Side-chain changes in a minibinder directed at a Chloroflexota short-chain dehydrogenase/reductase

The target, a short-chain dehydrogenase/reductase (SDR) from Chloroflexota, had the sequence: MLNLADQVVVVTGAAGNLGQAVVELFLEAGCRVVALDHRQGRLDAIFPQADDKLHFFEGVDSADREAMLAVAREIISAVGPVDVLVNTVGGFTMGQRVDEITSDTWEHMMNLNVHAFLNAAAAFVPGMVSAGSGKIVTIGAGAALKGGARVGAYSAAKSALLRLTESLAAELKTSHIQVNCVLPGTIDTPQNRQAMPDANFERWVKPEQVAHAILFLSSSAADAITGAAIPVPGG

The starting design was an 82-residue minibinder: MSEELQELLELYEALLFMASTFFGETYGGDPELEEEFLEEFRAARRAFERLAALGDDATEEDKEEARQAFERMIAAFNQLDF

Computed backbone of the complex, before any changes:
């Protein structure tokens, strides 16, 4: 079975729909979970019961390198060395044709989808290299594989994330650290159901199903998998 | 099909893509702002579905309704913090 008990797992974007499912599943697997989110008070609302294996670090902007380096030092001091990084921070935009993409839109997409990952890697990879082990999972999208009309800034940012996942995986092979990306399809959430009430919800992927793929990639069962982009489309 | 109608149908495709992508990754904001956005999203989707069904029979009023619905939806989207 998957053997993650007592591992220290950092989840960025933990207050989001996918982040919540990841936190819940890793706690169920016996991990010590560190939940990061830039919003204050959201993690308390989402996870109201105290759990001595669940640690909150709120008000941390993943796009701020210094903040991420500082929080990583706090996490290591308060919780311990980090075994797994699950980077769920990301963002979306649409509406602009490529020739109309503004600098603000471009920078926003790069900050949320690319710089957030780079800062998390800068914060947590050095400790994993020192330990000679670690797992890193990023969240891509089908848009990383092919552009679409009016989503070019988002698609470019997710495509950059895939290339960085592959590069980091190659760089960390000799350190016995694996770096992989999951590509969810339409995730079955209350908000998606309300947005598209006539859709066939059975075709969508459940947040728990994406979290299970992330759990597998975070386990020793996935030691031979690195640099992969793994679709989790649903049915 | 007119250039304006083609542009509006491009926005419709992007709107459908937004739902499949956005609400999975980063959603967890203010419930009241969320509900306001979802109301505007559904209104925009209905306007675009009507526009798509009409095709070349779409009037200037049909096109303007879809455009205004899209603009209201984007304004509500911009209020979200994720």
């Amino acid at each position: 079975m998957l053997n993650l008990a007592d591992q220290v797992v950092v989840v960025t974007g933990a207050a989001g729909n996918l982040g919540q499912a990841v936190v819940e599943l890793f706690l169920e697997a016996g991990c010590r979970v560190v939940a990061l989110d830039h919003r204050q008070g959201r993690l308390d609302a989402i996870f109201p019961q105290a759990d001595d294996k669940l640690h909150f670090f709120e008000g941390v902007d993943s796009a701020d390198r210094e903040a991420m380096l500082a929080v990583a030092r706090e996490i290591i001091s308060a919780v311990g060395p980090v075994d797994v990084l699950v980077n769920t921070v990301g963002g979306f935009t649409m509406g602009q044709r490529v020739d109309e993409i503004t600098s603000d839109t471009w920078e926003h997409m790069m900050n949320l989808n690319v710089h957030a990952f780079l800062n998390a890697a800068a914060a947590f990879v050095p400790g994993m290299v020192s330990a000679g082990s670690g797992k890193i999972v990023t969240i891509g999208a089908g848009a990383a594989l092919k552009g679409g009309a009016r989503v070019g800034a988002y698609s470019a940012a997710k495509s950059a994330l895939l290339r960085l996942t592959e590069s980091l995986a190659a760089e960390l092979k000799t350190s016995h650290i694996q770096v992989n990306c999951v590509l969810p399809g339409t995730i079955d959430t209350p908000q998606n159901r309300q947005a598209m009430p006539d859709a066939n919800f059975e075709r969508w992927v459940k947040p728990e199903q994406v979290a299970h793929a992330i759990l597998f990639l975070s386990s020793s069962a996935a030691d031979a998998i690195t640099g992969a982009a793994i679709p989790v489309p649903g049915g | 099909m007119s250039e304006e109608l083609q542009e509006l149908l491009e926005l419709y495709e992007a709107l459908l893509f937004m739902a499949s992508t956005f609400f999975g990754e980063t959603y967890g904001g203010d419930p009241e702002l969320e509900e306001e956005f979802l109301e505007e999203f559904r209104a925009a989707r209905r306007a675009f579905e009507r526009l798509a069904a009409l095709g070349d029979d779409a009037t200037e009023e049909d096109k303007e309704e879809a455009r205004q619905a899209f603009e209201r939806m984007i304004a509500a989207f911009n209020q979200l913090d994720f």

The site combined nonpolar target residues (Phe92, Met94, Ala195 and Met196), basic ones (Arg39, Arg42, Arg97 and Arg150) and polar groups around Asn17 and Gln191. The binder met it with three helices, the loop after helix 1 and its C-terminal tail. All structures and binding effects described here were model predictions, and experiments might show otherwise. Each variant was made from, and compared with, the best design up to that point, called the current lead.

The first variant combined Y27R and D81N, and predicted binding was greatly reduced. Binder Tyr27, in the loop, had made a backbone hydrogen bond with target Asn17, while Asp81, in the tail, had hydrogen bonded to target His38 and rested against Arg39. The variant could not be placed reliably. Both changes made the binder more positive near target arginines, so repulsion was a possible cause.

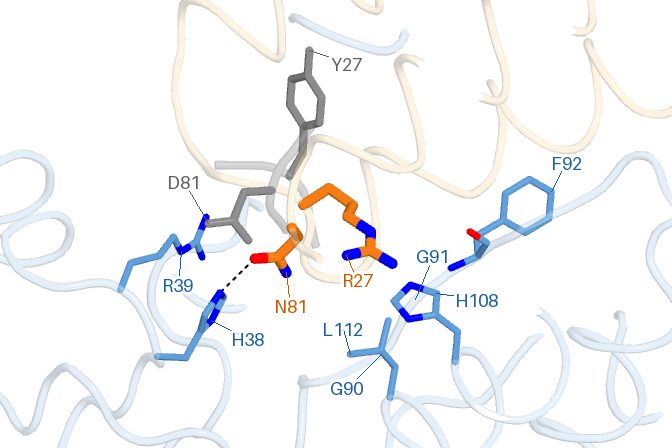
Y27R and D81N with target His38, Arg39 and Phe92, showing old side chains in gray, new ones in orange and target residues in blue. Dashes in these pictures mark polar contacts in a single prediction; the text counts only contacts that most of the models share.

L38T, in helix 2, was computed to be unfavorable. Binder Leu38 had lain against target Gln194 and Ala195. Threonine offered less nonpolar surface to cover them, although the new pose was too uncertain to confirm this explanation.

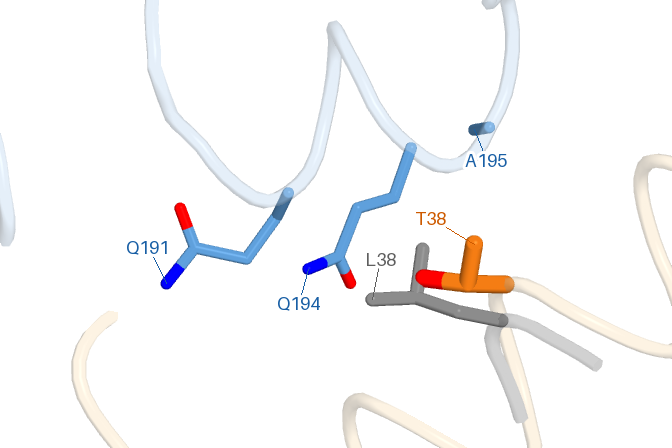
L38T with target Gln191, Gln194 and Ala195.

With Y27N, predicted binding was improved. Whereas binder Tyr27 had bonded only through its backbone, to target Asn17, Asn27 hydrogen bonded to target Arg39, Arg42 and the backbone of Ala15. Binder Glu25 and Thr26 took over the bonding to Asn17, while Gly24 and Gly28 lost backbone bonds. A small neutral amide, able to donate and accept hydrogen bonds, appeared to suit this polar, basic patch. The variant became the current lead.

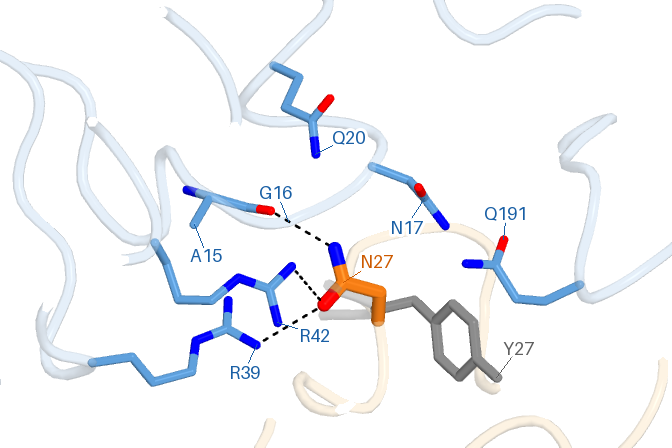
Y27N with target Ala15, Asn17, Arg39 and Arg42.

E34D, in helix 2, was expected to reduce affinity sharply. Binder Glu34 had hydrogen bonded to target Gln191, but Asp34 made no lasting contact. Since the charge was the same, the missing methylene group probably left the carboxylate out of reach. Farther away, binder Glu10 also lost its salt bridges to target Arg97 and Arg150.

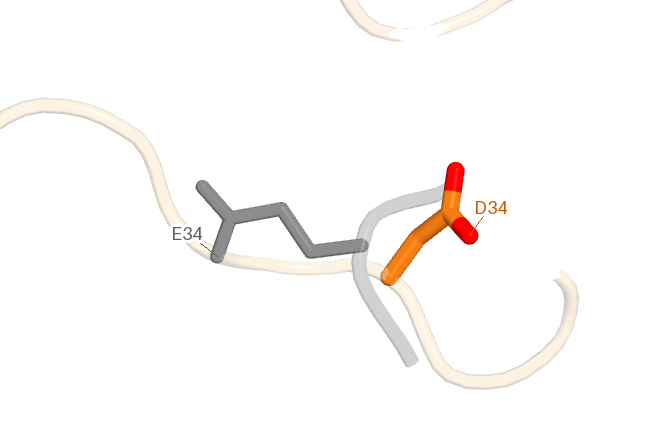
E34D, with the old binder laid onto the new pose and no target residue close enough to be drawn.

Together, A14S and A19G in helix 1 were computed to be unfavorable. Binder Ala14 had rested on target Met94, whereas Ser14 hydrogen bonded to the backbone of target Ala149. Gly19 only grazed target Met196, which the alanine methyl had contacted, and binder Glu10 again lost its salt bridges. The new hydrogen bond apparently did not compensate for these losses.

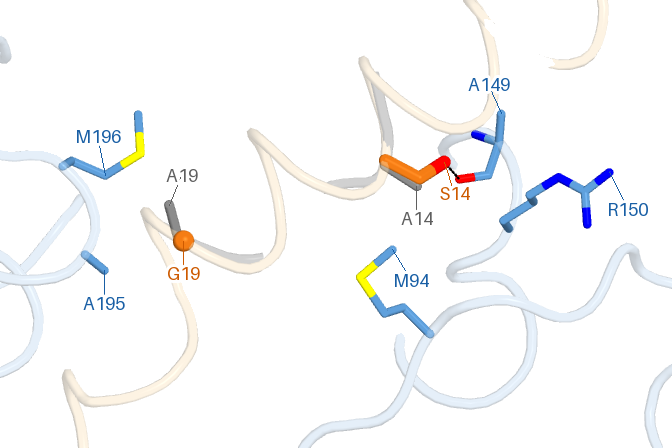
A14S and A19G with target Met94, Ala149 and Met196.

Pairing A19G with T21D was expected to enhance affinity. Binder Gly19 again made only marginal contact with target Met196. Thr21 had lain against target Phe92 and Tyr154, and Asp21 retained only Phe92, while binder Glu7 and Ala14 gained contacts with target Arg150. The local contacts did not explain the gain, and neither change was tested alone, but glycine was evidently tolerated at position 19. Both changes were carried forward.

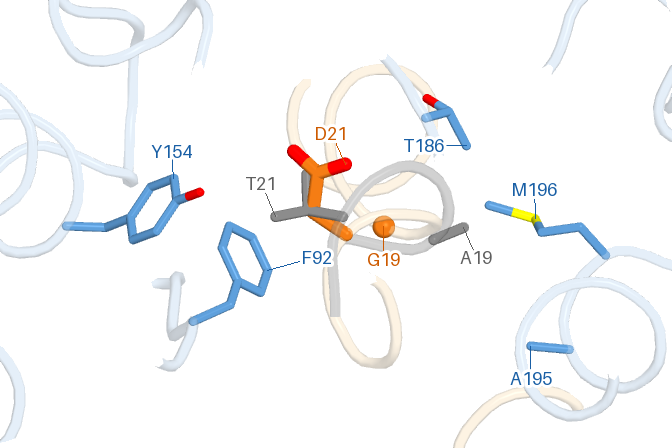
T21D and A19G with target Phe92, Tyr154 and Met196.

Predicted binding was improved by L38I. Like leucine, binder Ile38 covered target Gln194 and Ala195, but it also reached Gln191, and nearby binder Arg42 settled against target Ala195 and Pro197. Isoleucine has the same size as leucine but branches closer to the backbone, a shape that may have fitted this target helix more closely. Ile38 entered the current lead.

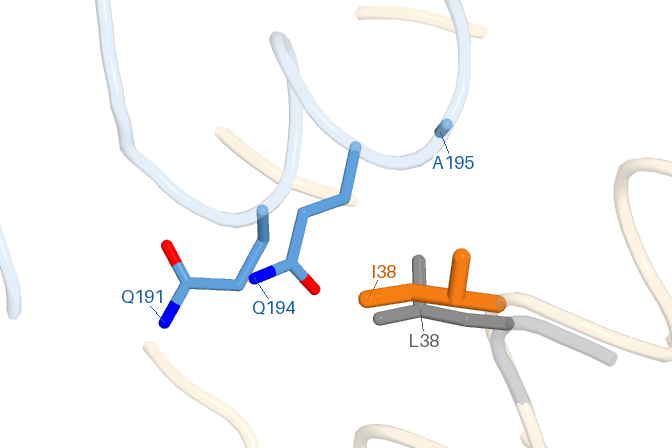
L38I with target Gln191, Gln194 and Ala195.

The combination of E7Y, A14Y and M18L in helix 1 was computed to be strongly unfavorable. Binder Glu7 had formed a salt bridge with target Arg97, Ala14 had sat against target Arg150, and Met18 had contacted target Phe92, Val151 and Tyr154. No dependable pose was obtained. The lost charge, crowding at position 14 or the replacement of a flexible methionine could each have contributed.

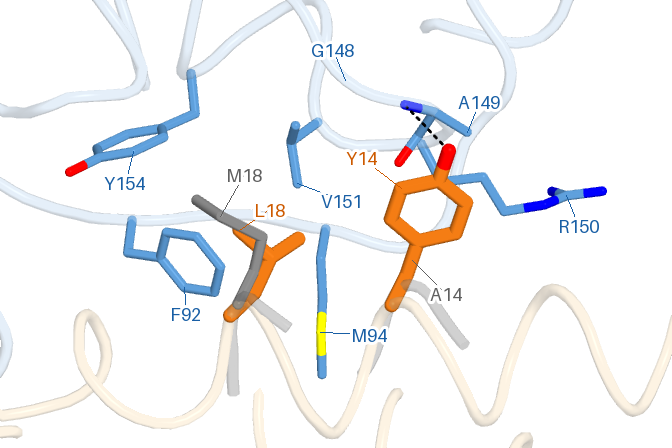
A14Y and M18L with target Phe92, Met94, Arg150 and Tyr154.

When the reversion I38L was joined to F82Y, predicted binding was markedly reduced. Binder Leu38 touched the same target residues as Ile38. At the C-terminus, Phe82 had made a backbone hydrogen bond to target His38, whereas Tyr82 lay against target Gly91 and Leu112 and bonded to the backbone of Phe92. Binder Met18 shifted from target Val151 and Tyr154 toward Met94. The direction agreed with the earlier preference for isoleucine, but the contacts did not account for so large a loss.

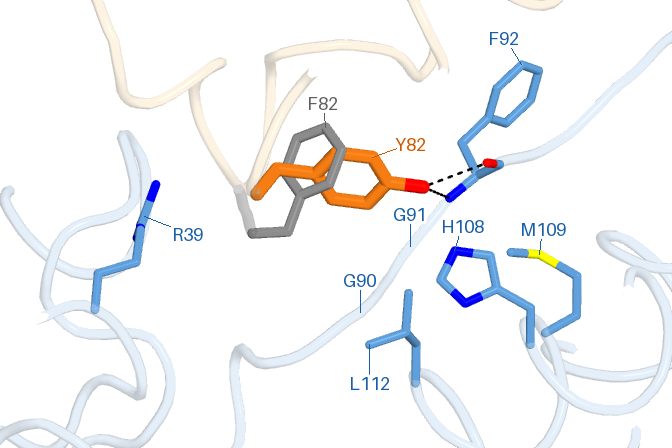
F82Y with target Gly91, Phe92 and Leu112.

I38T with F82Y was expected to reduce affinity. Binder Thr38 kept target Gln194 and Ala195 but lost Gln191. Tyr82 made the same contacts as before and added a hydrogen bond to target His108, while binder Gly24 lost a bond to target Asn17. Threonine fared less badly than leucine alongside Tyr82, the reverse of their order in the starting design, so side-chain size alone could not explain position 38.

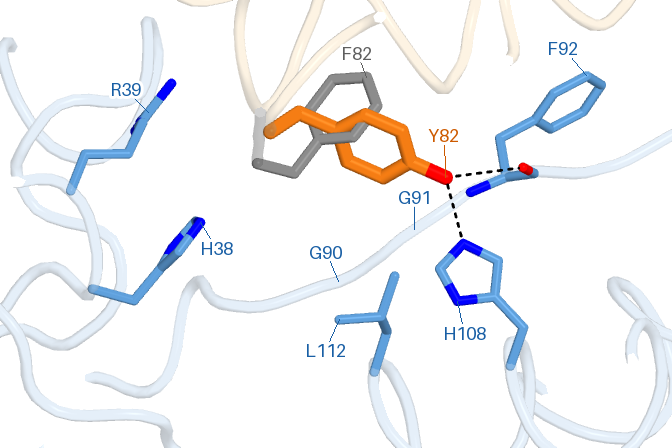
F82Y with target Phe92, His108 and Leu112.

A variant carrying E7K, E10R and G29D was computed to be highly unfavorable. Binder Glu7 and Glu10 had both paired with target Arg97, Glu10 also with Arg150, and the backbone of Gly29 had bonded to target Arg42. The binding mode became uncertain. The charge reversals probably turned attraction into repulsion, although replacing a loop glycine may also have mattered.

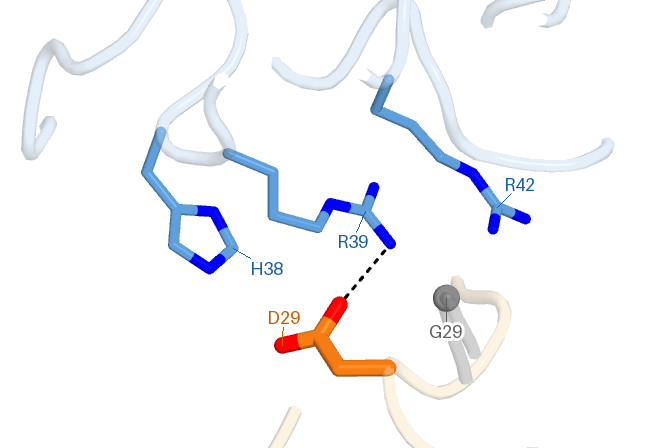
G29D with target His38, Arg39 and Arg42.

With F17V, F23I and F82Y together, predicted binding was improved. In helix 1, binder Phe17 had no longer held a stable contact, whereas the smaller Val17 rested on target Phe92. Ile23 kept the contacts of Phe23 with target Gln191 and Asn192, but lost Ala195 and a backbone bond to Thr189. Tyr82 again met target Gly91 and Leu112 and bonded to the Phe92 backbone. Binder Ala14 and Met18 gained contact with target Met94, and Glu7 moved its salt bridge from target Arg97 to Arg150. Smaller side chains may have seated helix 1 better, but no single change could be credited. All three were retained in the new lead.

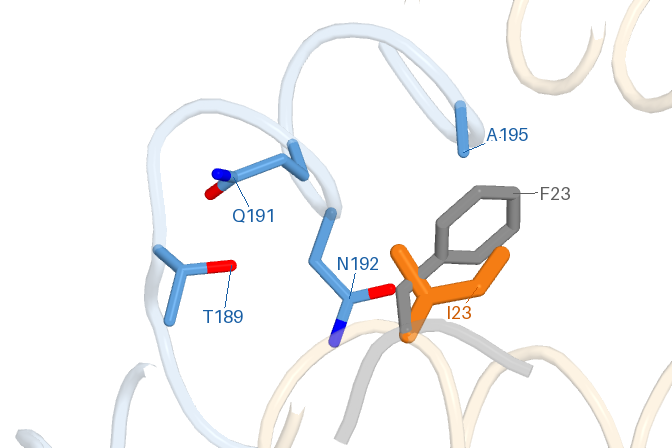
F23I with target Thr189, Gln191, Asn192 and Ala195.

S20R, E25Q and R45F left predicted binding essentially unchanged. Binder Arg20 lay against target Gly185 and Thr186, which Ser20 had only brushed. Gln25 preserved the backbone bonds of Glu25 to target Asn17 and Leu18 but lost contact with Ile187, and Phe45 rested on target Met196 as Arg45 had. The principal contacts thus survived, and smaller gains and losses may have cancelled. The current lead was kept.

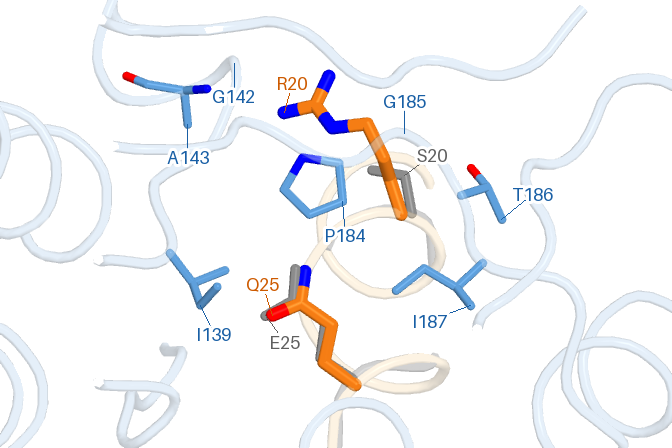
E25Q and S20R with target Gly185, Thr186 and Ile187.

The set A14G, E25Q and G29A was expected to reduce affinity substantially. Binder Gly14 lost the contacts of Ala14 with target Met94 and Arg150, Gln25 lost the backbone bonds to target Asn17 and Leu18, and Ala29 lacked the bond from Gly29 to target Arg42. Binder Glu7 and Glu10 also lost their salt bridges to Arg150. Because Gln25 had kept its bonds in the preceding variant, suspicion fell on the other changes: glycine can loosen a helix, and alanine can restrict a loop.

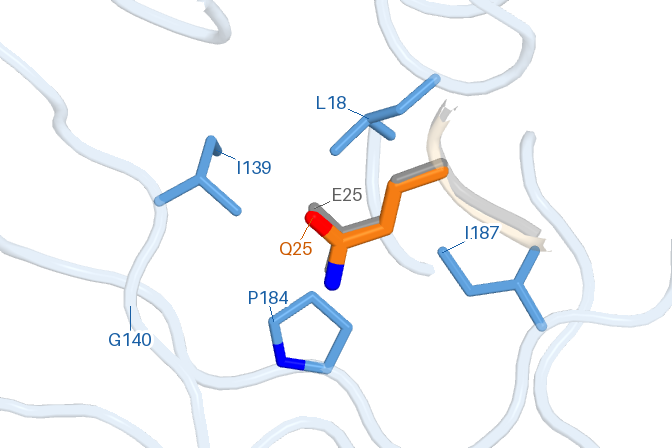
E25Q with target Leu18, Ile139, Pro184 and Ile187.

G28A was computed to be roughly neutral. Both glycine and alanine at this binder loop position only skimmed target Arg39, suggesting room for a methyl group. Neighboring Asn27 lost its bond to the target Ala15 backbone and a bond to Arg39, while gaining contact with Gly16. The change was not adopted.

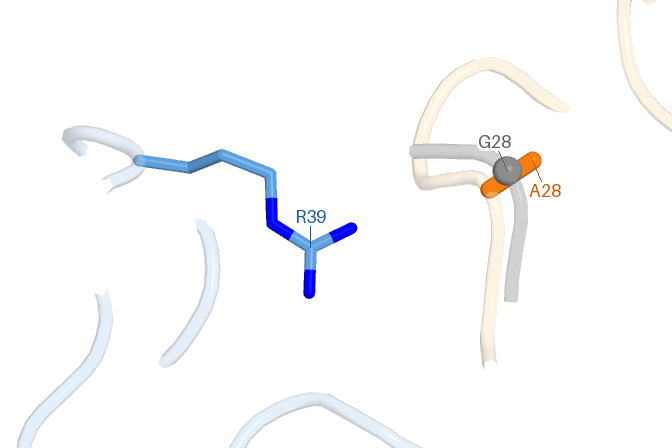
G28A with target Arg39.

For L15Y, in helix 1, predicted binding was greatly reduced. Binder Tyr15, like Leu15, scarcely reached target Met94, so direct contacts offered no explanation. Binder Gly19, Arg42 and Arg45 lost contacts with target Asn192, Gln194 and Met196, respectively, hinting that the larger ring disturbed the arrangement of the binder's helices.

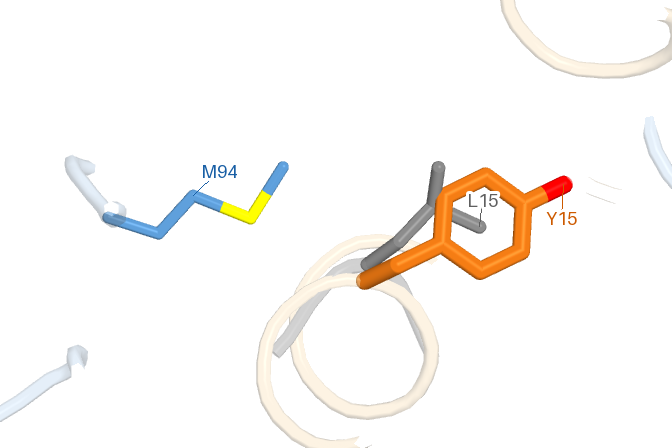
L15Y with target Met94.

The best design overall carried F17V, A19G, T21D, F23I, Y27N, L38I and F82Y. Its predicted binding was greatly improved over the start, and its interface was modelled with confidence. Its sequence was: MSEELQELLELYEALLVMGSDFIGETNGGDPELEEEFIEEFRAARRAFERLAALGDDATEEDKEEARQAFERMIAAFNQLDY

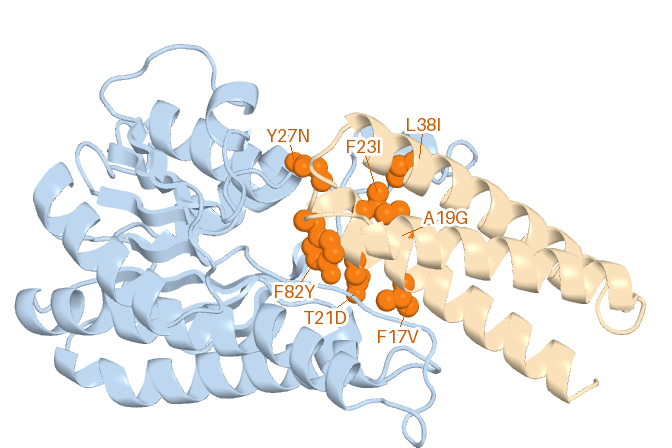
The final complex, with the target in pale blue, the binder in pale orange and side chains that differ from the start as orange spheres.

Overall, the predictions favored acidic residues at binder positions 7 and 10, facing target Arg150, and nonpolar coverage of target Phe92 and Met94 by binder Ala14, Val17 and Met18. They favored a binder loop that bonded through its backbone to target Asn17, Leu18 and Arg42, with a small neutral amide at position 27 beside target Arg39. Against the target helix bearing Gln191 and Ala195, the preferred binder residues were a long glutamate at 34 and isoleucine at 38, the latter choice, like Asn27, supported by a single change. Binder Asp21, which finally hydrogen bonded to target Tyr154, and Gly19, Ile23 and Tyr82 were supported only in combination.

The predictions argued against aspartate at binder position 34, threonine at 38 and tyrosine at 15. Less certainly, since these changes came in groups, they also disfavored adding positive charge near the target's arginines, removing the acid at binder position 81, and replacing binder Ala14 or Gly29.